# Editing a nanobody against a minor tail protein

The target, a minor tail protein from Nocardioides marmoriginsengisoli (possibly one domain of it): MGWDGNSSSDGYTPFTPVWTAAGGSPAIGSGGALSMRYNVQPGNLVTVDFYMLLGTTGLNIGTGTWTFTLPVPALNSPSSNIARGNIWFRDVSASLDYPTGFVILPTASTLNIRGLSGTGTSTLLGSTAPVVPAAGDWISGQFTYEAAA

The starting binder, a 125-residue nanobody: DVQLVESGGGLVQPGGSLRLSCAASGRTVSSDTMGWFRQAPGKEREFVVAIHRGFILNDAVSLEGRFTISRDNAKNTVYLQINSLRPEDTAVYYCASSRRNTWEGVVSVSDYDYWGQGTLVTVSS

A model of the two together, with the target as the first chain:
Amino acid sequence: MGWDGNSSSDGYTPFTPVWTAAGGSPAIGSGGALSMRYNVQPGNLVTVDFYMLLGTTGLNIGTGTWTFTLPVPALNSPSSNIARGNIWFRDVSASLDYPTGFVILPTASTLNIRGLSGTGTSTLLGSTAPVVPAAGDWISGQFTYEAAA
Amino acid sequence: DVQLVESGGGLVQPGGSLRLSCAASGRTVSSDTMGWFRQAPGKEREFVVAIHRGFILNDAVSLEGRFTISRDNAKNTVYLQINSLRPEDTAVYYCASSRRNTWEGVVSVSDYDYWGQGTLVTVSS
């Protein structure tokens, strides 16, 4: 019994996360995108495709660490507080890739992205890391976590 | 061999709504990046909204979320729903298709390979 039964046309459910930062009120800007689509699989596994493209006019990246909401509440325990998968950040103006990110689940309803600096640091994606995010930069990835129920 | 044919343009009153259609042949709307652009008199063609790699890119700031893209894969057709129409929305609206396979944005005219002829939307002053 697959997740693509008779639901949406591609078997995924779209979800727009709420983007917050430690300070300020982030806004994606003209021509940007902030989107997830997800699939709930047997065993209460949730797979998420994540895409974020920073726009231009009206872009506000806030200050500090970025937090995003999850589509389905996570089982947030020591054994499942890191989602499986990968997050890629591209600094477009510098033509640099930061391909080593992964998702952590600090609460049952939110995520942060860690590891983009590639040095084993605890640095979280935000207004200064892995570099200062700018218009045209993008984040893409896929990750899987266990749902709370 | 690729054709994009827009329809649904016309004269509308301020505050009204309009749905534009873009029928595609030679390309598959479910697998291509499909976008809408518009060109007002005396202005450059500007990005409105697109479906790119399964995600929606939109210019919500300048267009205030009044424009929504959707698709019907069975009819190989893409739609643009325009709500709360204003006189400044008067423009020729173009459907476009891109073969770009990248995560970078496709919001520029040069990012698109195929174009329709356009359909005129006139919002009365």
């Amino acid at each position: 019994m697959g997740w693509d039964g008779n639901s949406s046309s591609d078997g995924y459910t779209p979800f727009t996360p709420v983007w917050t930062a430690a300070g300020g009120s982030p806004a994606i800007g003209s021509g940007g995108a902030l989107s997830m689509r997800y699939n709930v699989q047997p065993g209460n596994l949730v797979t998420v495709d994540f895409y974020m493209l920073l726009g231009t006019t009206g872009l506000n990246i806030g200050t500090g660490t970025w937090t995003f909401t999850l589509p389905v509440p996570a089982l947030n325990s020591p054994s499942s507080n890191i989602a499986r998968g990968n997050i890629w950040f591209r600094d477009v103006s510098a033509s640099l890739d930061y391909p080593t990110g992964f998702v952590i689940l600090p609460t049952a309803s939110t995520l942060n992205i860690r590891g983009l600096s590639g040095t084993g640091t605890s640095t979280l994606l935000g207004s200064t890391a892995p570099v200062v995010p700018a218009a045209g930069d993008w984040i893409s990835g896929q990750f899987t976590y266990e749902a709370a129920a | 061999d690729v054709q994009l044919v827009e329809s649904g343009g016309g004269l509308v009153q301020p505050g009204g709504s309009l749905r534009l259609s873009c029928a595609a042949s030679g390309r598959t709307v479910s697998s291509d990046t499909m976008g809408w652009f518009r060109q007002a008199p005396g202005k450059e063609r500007e990005f409105v909204v697109a479906i790119h790699r399964g995600f929606i890119l939109n210019d919500a700031v300048s267009l205030e979320g009044r424009f929504t893209i959707s698709r019907d894969n069975a009819k190989n057709t893409v739609y643009l729903q325009i709500n709360s129409l204003r006189p400044e929305d008067t423009a020729v609206y173009y459907c476009a298709s891109s073969r770009r396979n990248t995560w970078e944005g496709v919001v520029s005219v040069s990012d698109y390979d195929y174009w329709g002829q356009g359909t005129l939307v006139t919002v009365s002053s």

The site spans target strand residues G31–R37, D49–Y51, L53, R90, W138 and S140, bordered by loop residues including I28–S30 and helical residues including D10 and V92. Numbering is sequential along each chain, not by an antibody scheme.

Every structure and binding effect described here is computed, not measured. Each step edits the current lead, initially the starting nanobody, which has no reliably modelled placement on the target.

## Step 1: H52L and E104M

H52L in CDR2 and E104M in CDR3 reduce predicted binding. Both trade polar side chains for hydrophobic ones, but neither lead nor variant docks convincingly, so the comparison is uncertain and contacts cannot explain it.

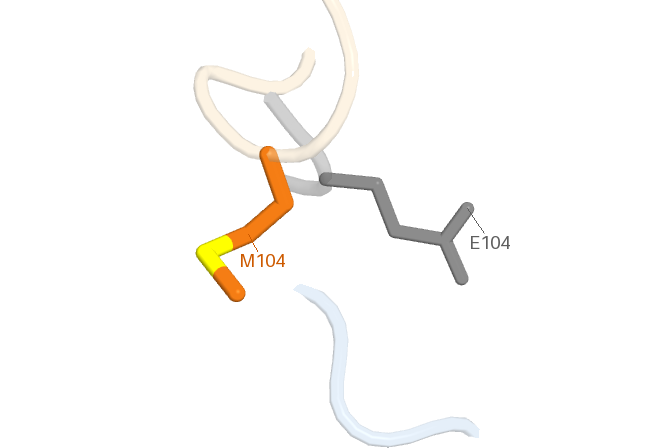
E104M, with the old binder laid onto the new pose and no target residue near enough to draw; close-ups show old side chains gray, new ones orange and target residues blue. Dashes in these pictures mark polar contacts in a single prediction; only those that persist from model to model count as bonds in the text.

## Step 2: L57Q and E104I

With L57Q in CDR2 and E104I, predicted binding is reduced. One position gains an amide and the other loses a charge. Placement remains uncertain, leaving the cause unknown, and the starting design stays the lead.

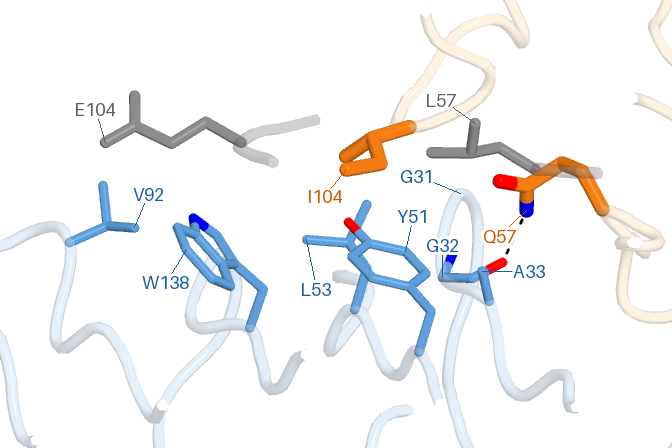
L57Q and E104I beside target G31–A33, Y51, L53, V92 and W138.

## Step 3: F55H and I56R

F55H and I56R, both in CDR2, greatly improve predicted binding and are carried forward. A well-defined pose appears: H55 hydrogen-bonds to target S35 and D49 and lies against R37 and Y51, while R56 only grazes target G32 and A33.

Histidine offers a flat ring, as phenylalanine does, but adds nitrogens suited to hydroxyl and carboxylate partners. That makes it a plausible anchor, although the two edits are not separated here.

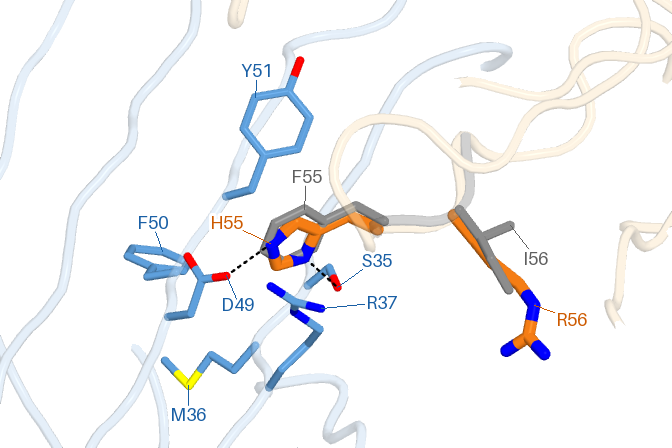
F55H and I56R with target S35–R37 and D49–Y51.

## Step 4: S30Y, H52Y and W103N

Predicted binding is greatly reduced by S30Y, H52Y and W103N, and the pose becomes unreliable. In the current lead, binder S30 in CDR1 has no lasting contact, and H52 rests against target Y51. W103 in CDR3 nestles among target Y51, W138 and S140, its backbone hydrogen-bonding to Y51. Asparagine probably cannot cover this aromatic patch, though the other edits may contribute.

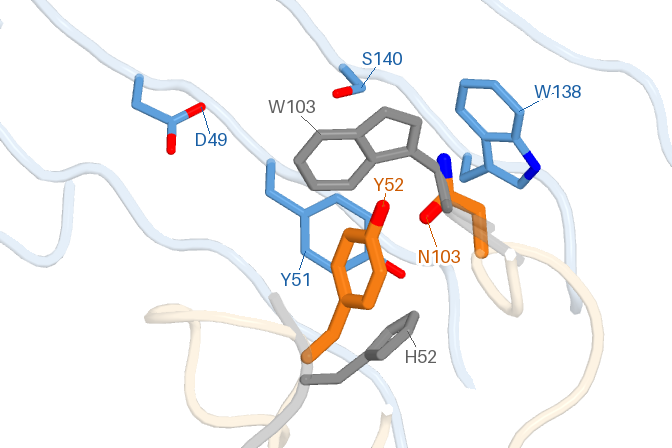
W103N and H52Y near target D49, Y51, W138 and S140.

## Step 5: W103V and G105V

The CDR3 pair W103V and G105V sharply reduces predicted binding, leaving no dependable pose. Valine is hydrophobic but lacks tryptophan's broad face. At position 105, where glycine skims target Y51 and L53, it could also crowd the interface or stiffen the loop.

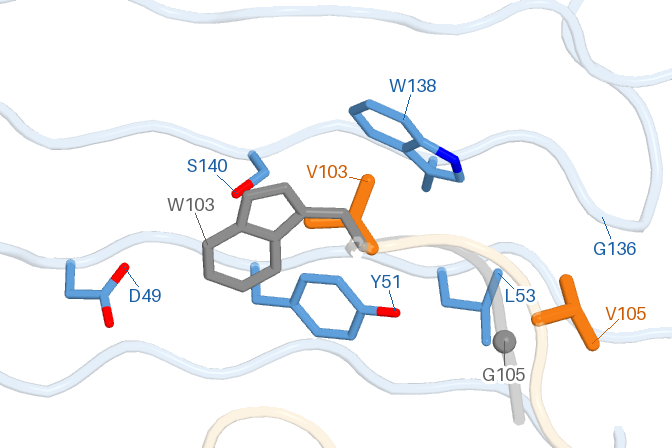
W103V and G105V near target D49, Y51, L53, G136, W138 and S140.

## Step 6: H55F, R56I and N58T

Combining H55F, R56I and N58T greatly reduces predicted binding. The first two undo step 3, and placement is again uncertain. Phenylalanine cannot make histidine's side-chain hydrogen bonds to target S35 and D49. Branched threonine might also disturb the backbone pairing of N58 with target G31 and G32.

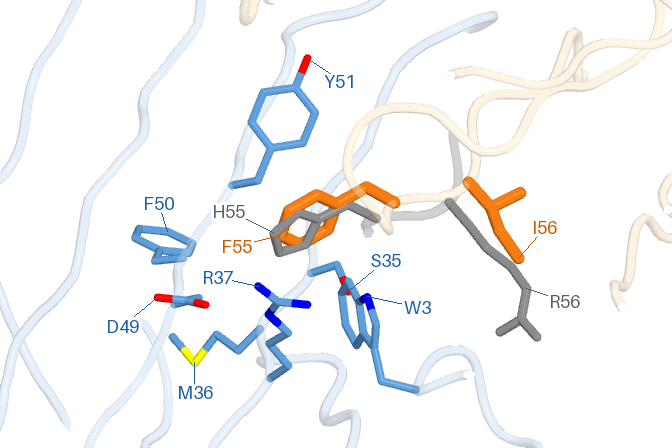
H55F and R56I with target W3, S35–R37 and D49–Y51.

## Step 7: S30N, H55F and L57Q

A large reduction in predicted binding follows S30N, H55F and L57Q. The defined pose disappears even with R56 retained, consistent with H55 being the anchor. However, L57Q also replaces a hydrophobic neighbour of target L53, so the cause is not isolated.

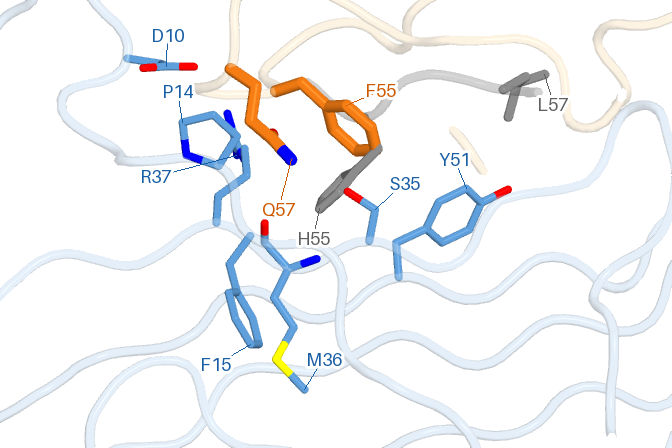
H55F and L57Q laid onto the earlier design's pose, with target D10, P14, F15, S35–R37 and Y51.

## Step 8: N58W

N58W alone greatly reduces predicted binding, and the variant finds no convincing placement. N58 sits against target G32 and pairs backbone to backbone with G31 and G32. Such bonds require the chains to approach closely, which a bulky, rigid indole probably obstructs.

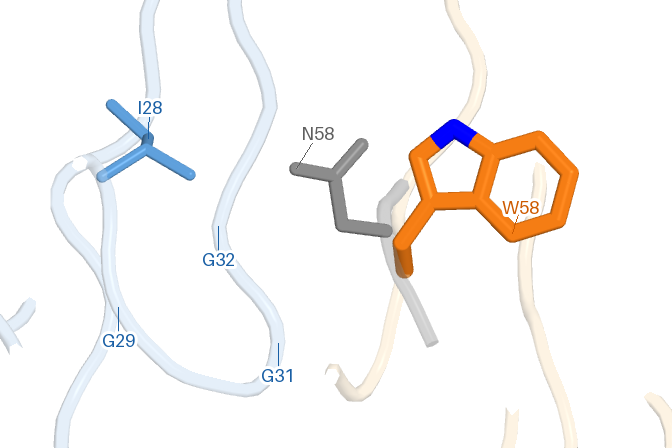
N58W beside target I28, G29, G31 and G32.

## Step 9: H52F, R53F and L57F

Under the CDR2 edits H52F, R53F and L57F, predicted binding is much reduced and the pose is unresolved. Previously H52 met target Y51, R53 brushed R37, and L57 lay against L53. Three phenyl rings may be too bulky or nonpolar here, but their effects cannot be separated.

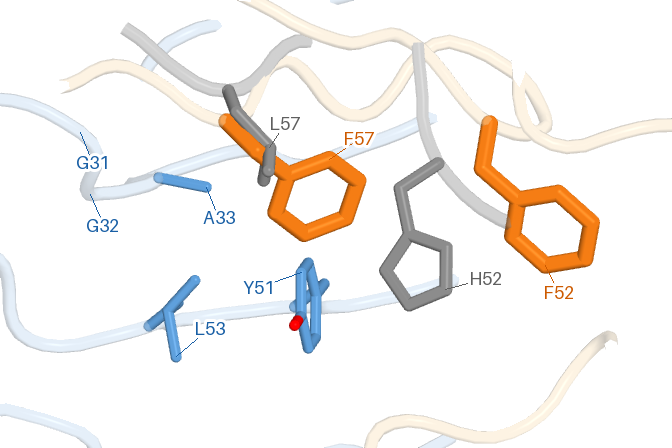
L57F and H52F laid onto the earlier design's pose, near target G31–A33, Y51 and L53.

## Step 10: S30D, R56L and G105E

S30D, R56L and G105E greatly reduce predicted binding, with no trustworthy pose. The replaced residues touch the target lightly at most, so lost contacts explain little. The more negative charge, or glutamate crowding target Y51 and L53, could be responsible. The step 3 design remains the lead.

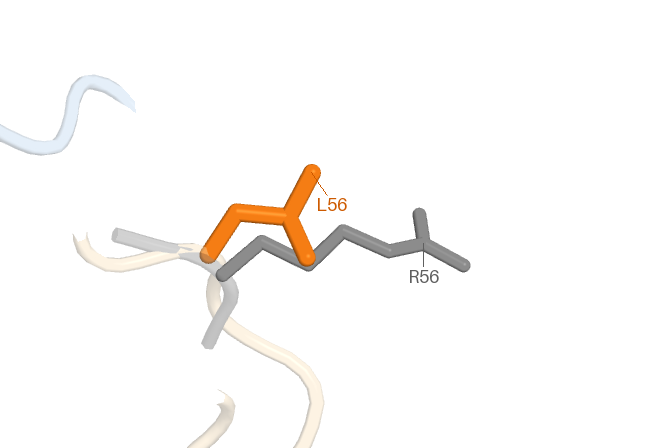
R56L laid onto the earlier design's pose, with no target residue near enough to draw.

## Step 11: D59G

D59G in CDR2 improves predicted binding and gives the new lead. Aspartate only brushed target S30 and G31, whereas glycine forms a backbone-to-backbone hydrogen bond with G31. N58 gains a bond to the backbone of target G32, and framework V61 settles against target G29 while its backbone bonds to target S30. L57 loosens from target L53.

Removing the side chain probably lets the binder bend closer to this glycine-rich stretch, where the main chain supplies most of the bonding partners.

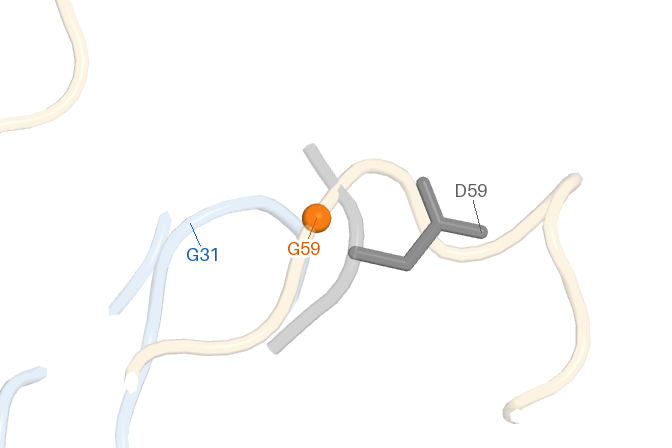
D59G beside target G31.

## Step 12: L57M, N58Q and G105S

Predicted binding is greatly reduced with L57M, N58Q and G105S. M57 restores close contact with target L53, and Q58 keeps the backbone pairing but lacks asparagine's other contacts with G32. S105 grazes L53 and no longer Y51.

Framework L63 reaches target S30, but the G59 and V61 contacts gained in step 11 vanish. That loosening may explain the result, without identifying the responsible edit.

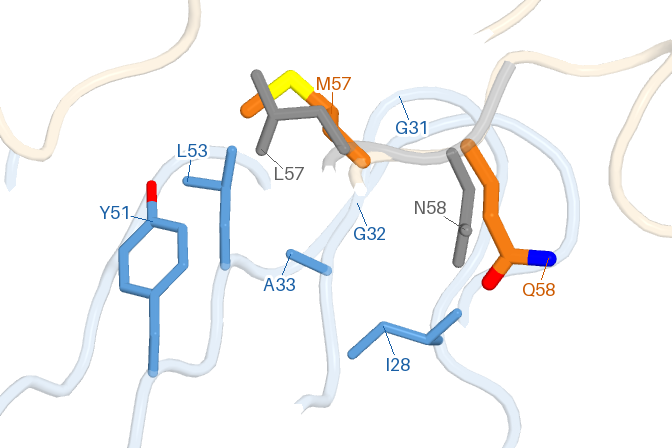
N58Q and L57M with target I28, G31–A33, Y51 and L53.

## Step 13: G54W and H55Y

G54W with H55Y, both in CDR2, strongly reduces predicted binding. The pose shifts: W54, replacing a glycine that skimmed target R37, takes over histidine's surface across target S35–R37 and D49–Y51. Y55 lies against Y51 alone, and the hydrogen bonds to S35 and D49 are gone.

Although L63 gains contact with target G29 and S30, H52 leaves Y51, and N58 and G59 lose hydrogen bonds. Covering histidine's site apparently does not substitute for satisfying its polar groups.

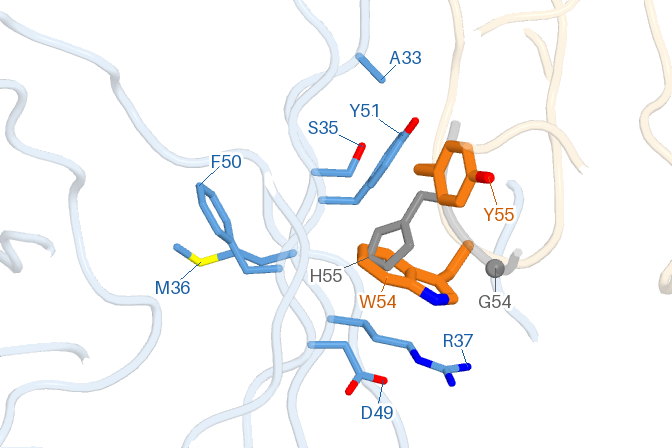
H55Y and G54W with target A33, S35–R37 and D49–Y51.

## Step 14: G54Y, H55S and G59R

Together, G54Y, H55S and G59R greatly reduce predicted binding and leave the placement undefined. Serine can hydrogen-bond but is probably too short to bridge target S35 and D49. Large side chains also replace two glycines, including the one paired with target G31.

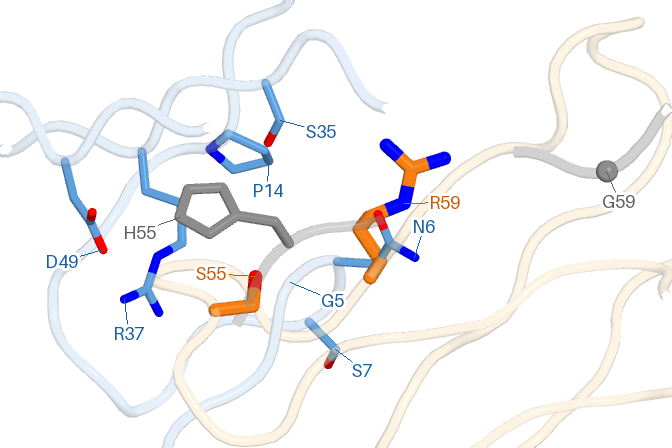
H55S and G59R laid onto the earlier design's pose, with target G5–S7, P14, S35, R37 and D49.

## Step 15: I51L, L57M and N58Q

I51L, L57M and N58Q improve predicted binding and are kept. Flexible M57 rests against target L53, which leucine only grazed. Q58, longer than asparagine, gives up some contact with target G32 but reaches I28 and hydrogen-bonds to the backbone of G29, retaining the G31 and G32 pairing. W103 gains a hydrogen bond to target S140.

Position 51, in CDR2, has no persistent target contact before or after. Since step 12 shares L57M and N58Q, the contrast suggests that L51 helps indirectly, that S105 is harmful, or both.

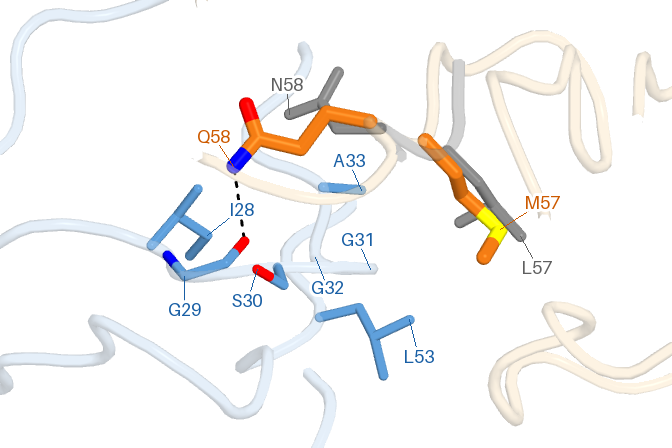
N58Q and L57M with target I28–A33 and L53.

## What this target wants from a binder

The best design comes from step 15 and carries I51L, F55H, I56R, L57M, N58Q and D59G, all in CDR2. Its predicted binding is greatly improved over the start, and its interface is confidently modelled.

Final sequence: DVQLVESGGGLVQPGGSLRLSCAASGRTVSSDTMGWFRQAPGKEREFVVALHRGHRMQGAVSLEGRFTISRDNAKNTVYLQINSLRPEDTAVYYCASSRRNTWEGVVSVSDYDYWGQGTLVTVSS

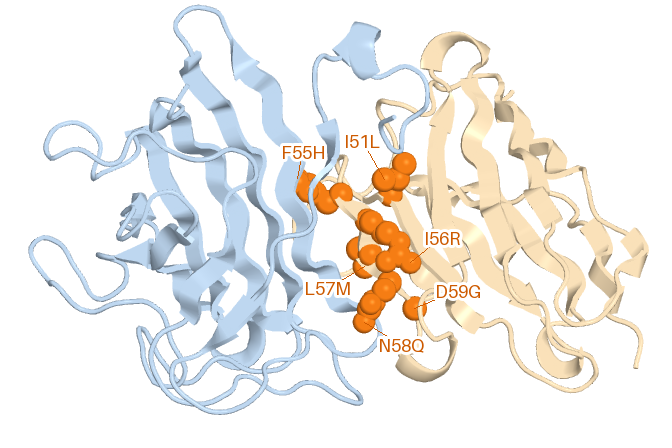
The final complex, with the target pale blue, the binder pale orange and side chains differing from the start as orange spheres.

The predictions favor histidine at binder position 55, a compact polar ring bonding to target S35 and D49. They favor tryptophan at 103 against target Y51, W138 and S140, with H52 also meeting Y51. Along target I28–G32, they favor close backbone pairing through an amide residue at 58 and glycine at 59, supported by binder V61 and V107. A flexible hydrophobic residue at 57 suits target L53, with methionine and Q58 succeeding in the presence of L51 and G105.

At the edges, binder E104 forms a salt bridge with target R90 and touches V92. Framework R71 forms one with target D10, though it sits near the like-charged R37.

The predictions disfavor tryptophan at 58. They also disfavor replacing H55 or W103, enlarging G54 or G105, and adding aromatic bulk across CDR2, although those warnings rest on combined edits.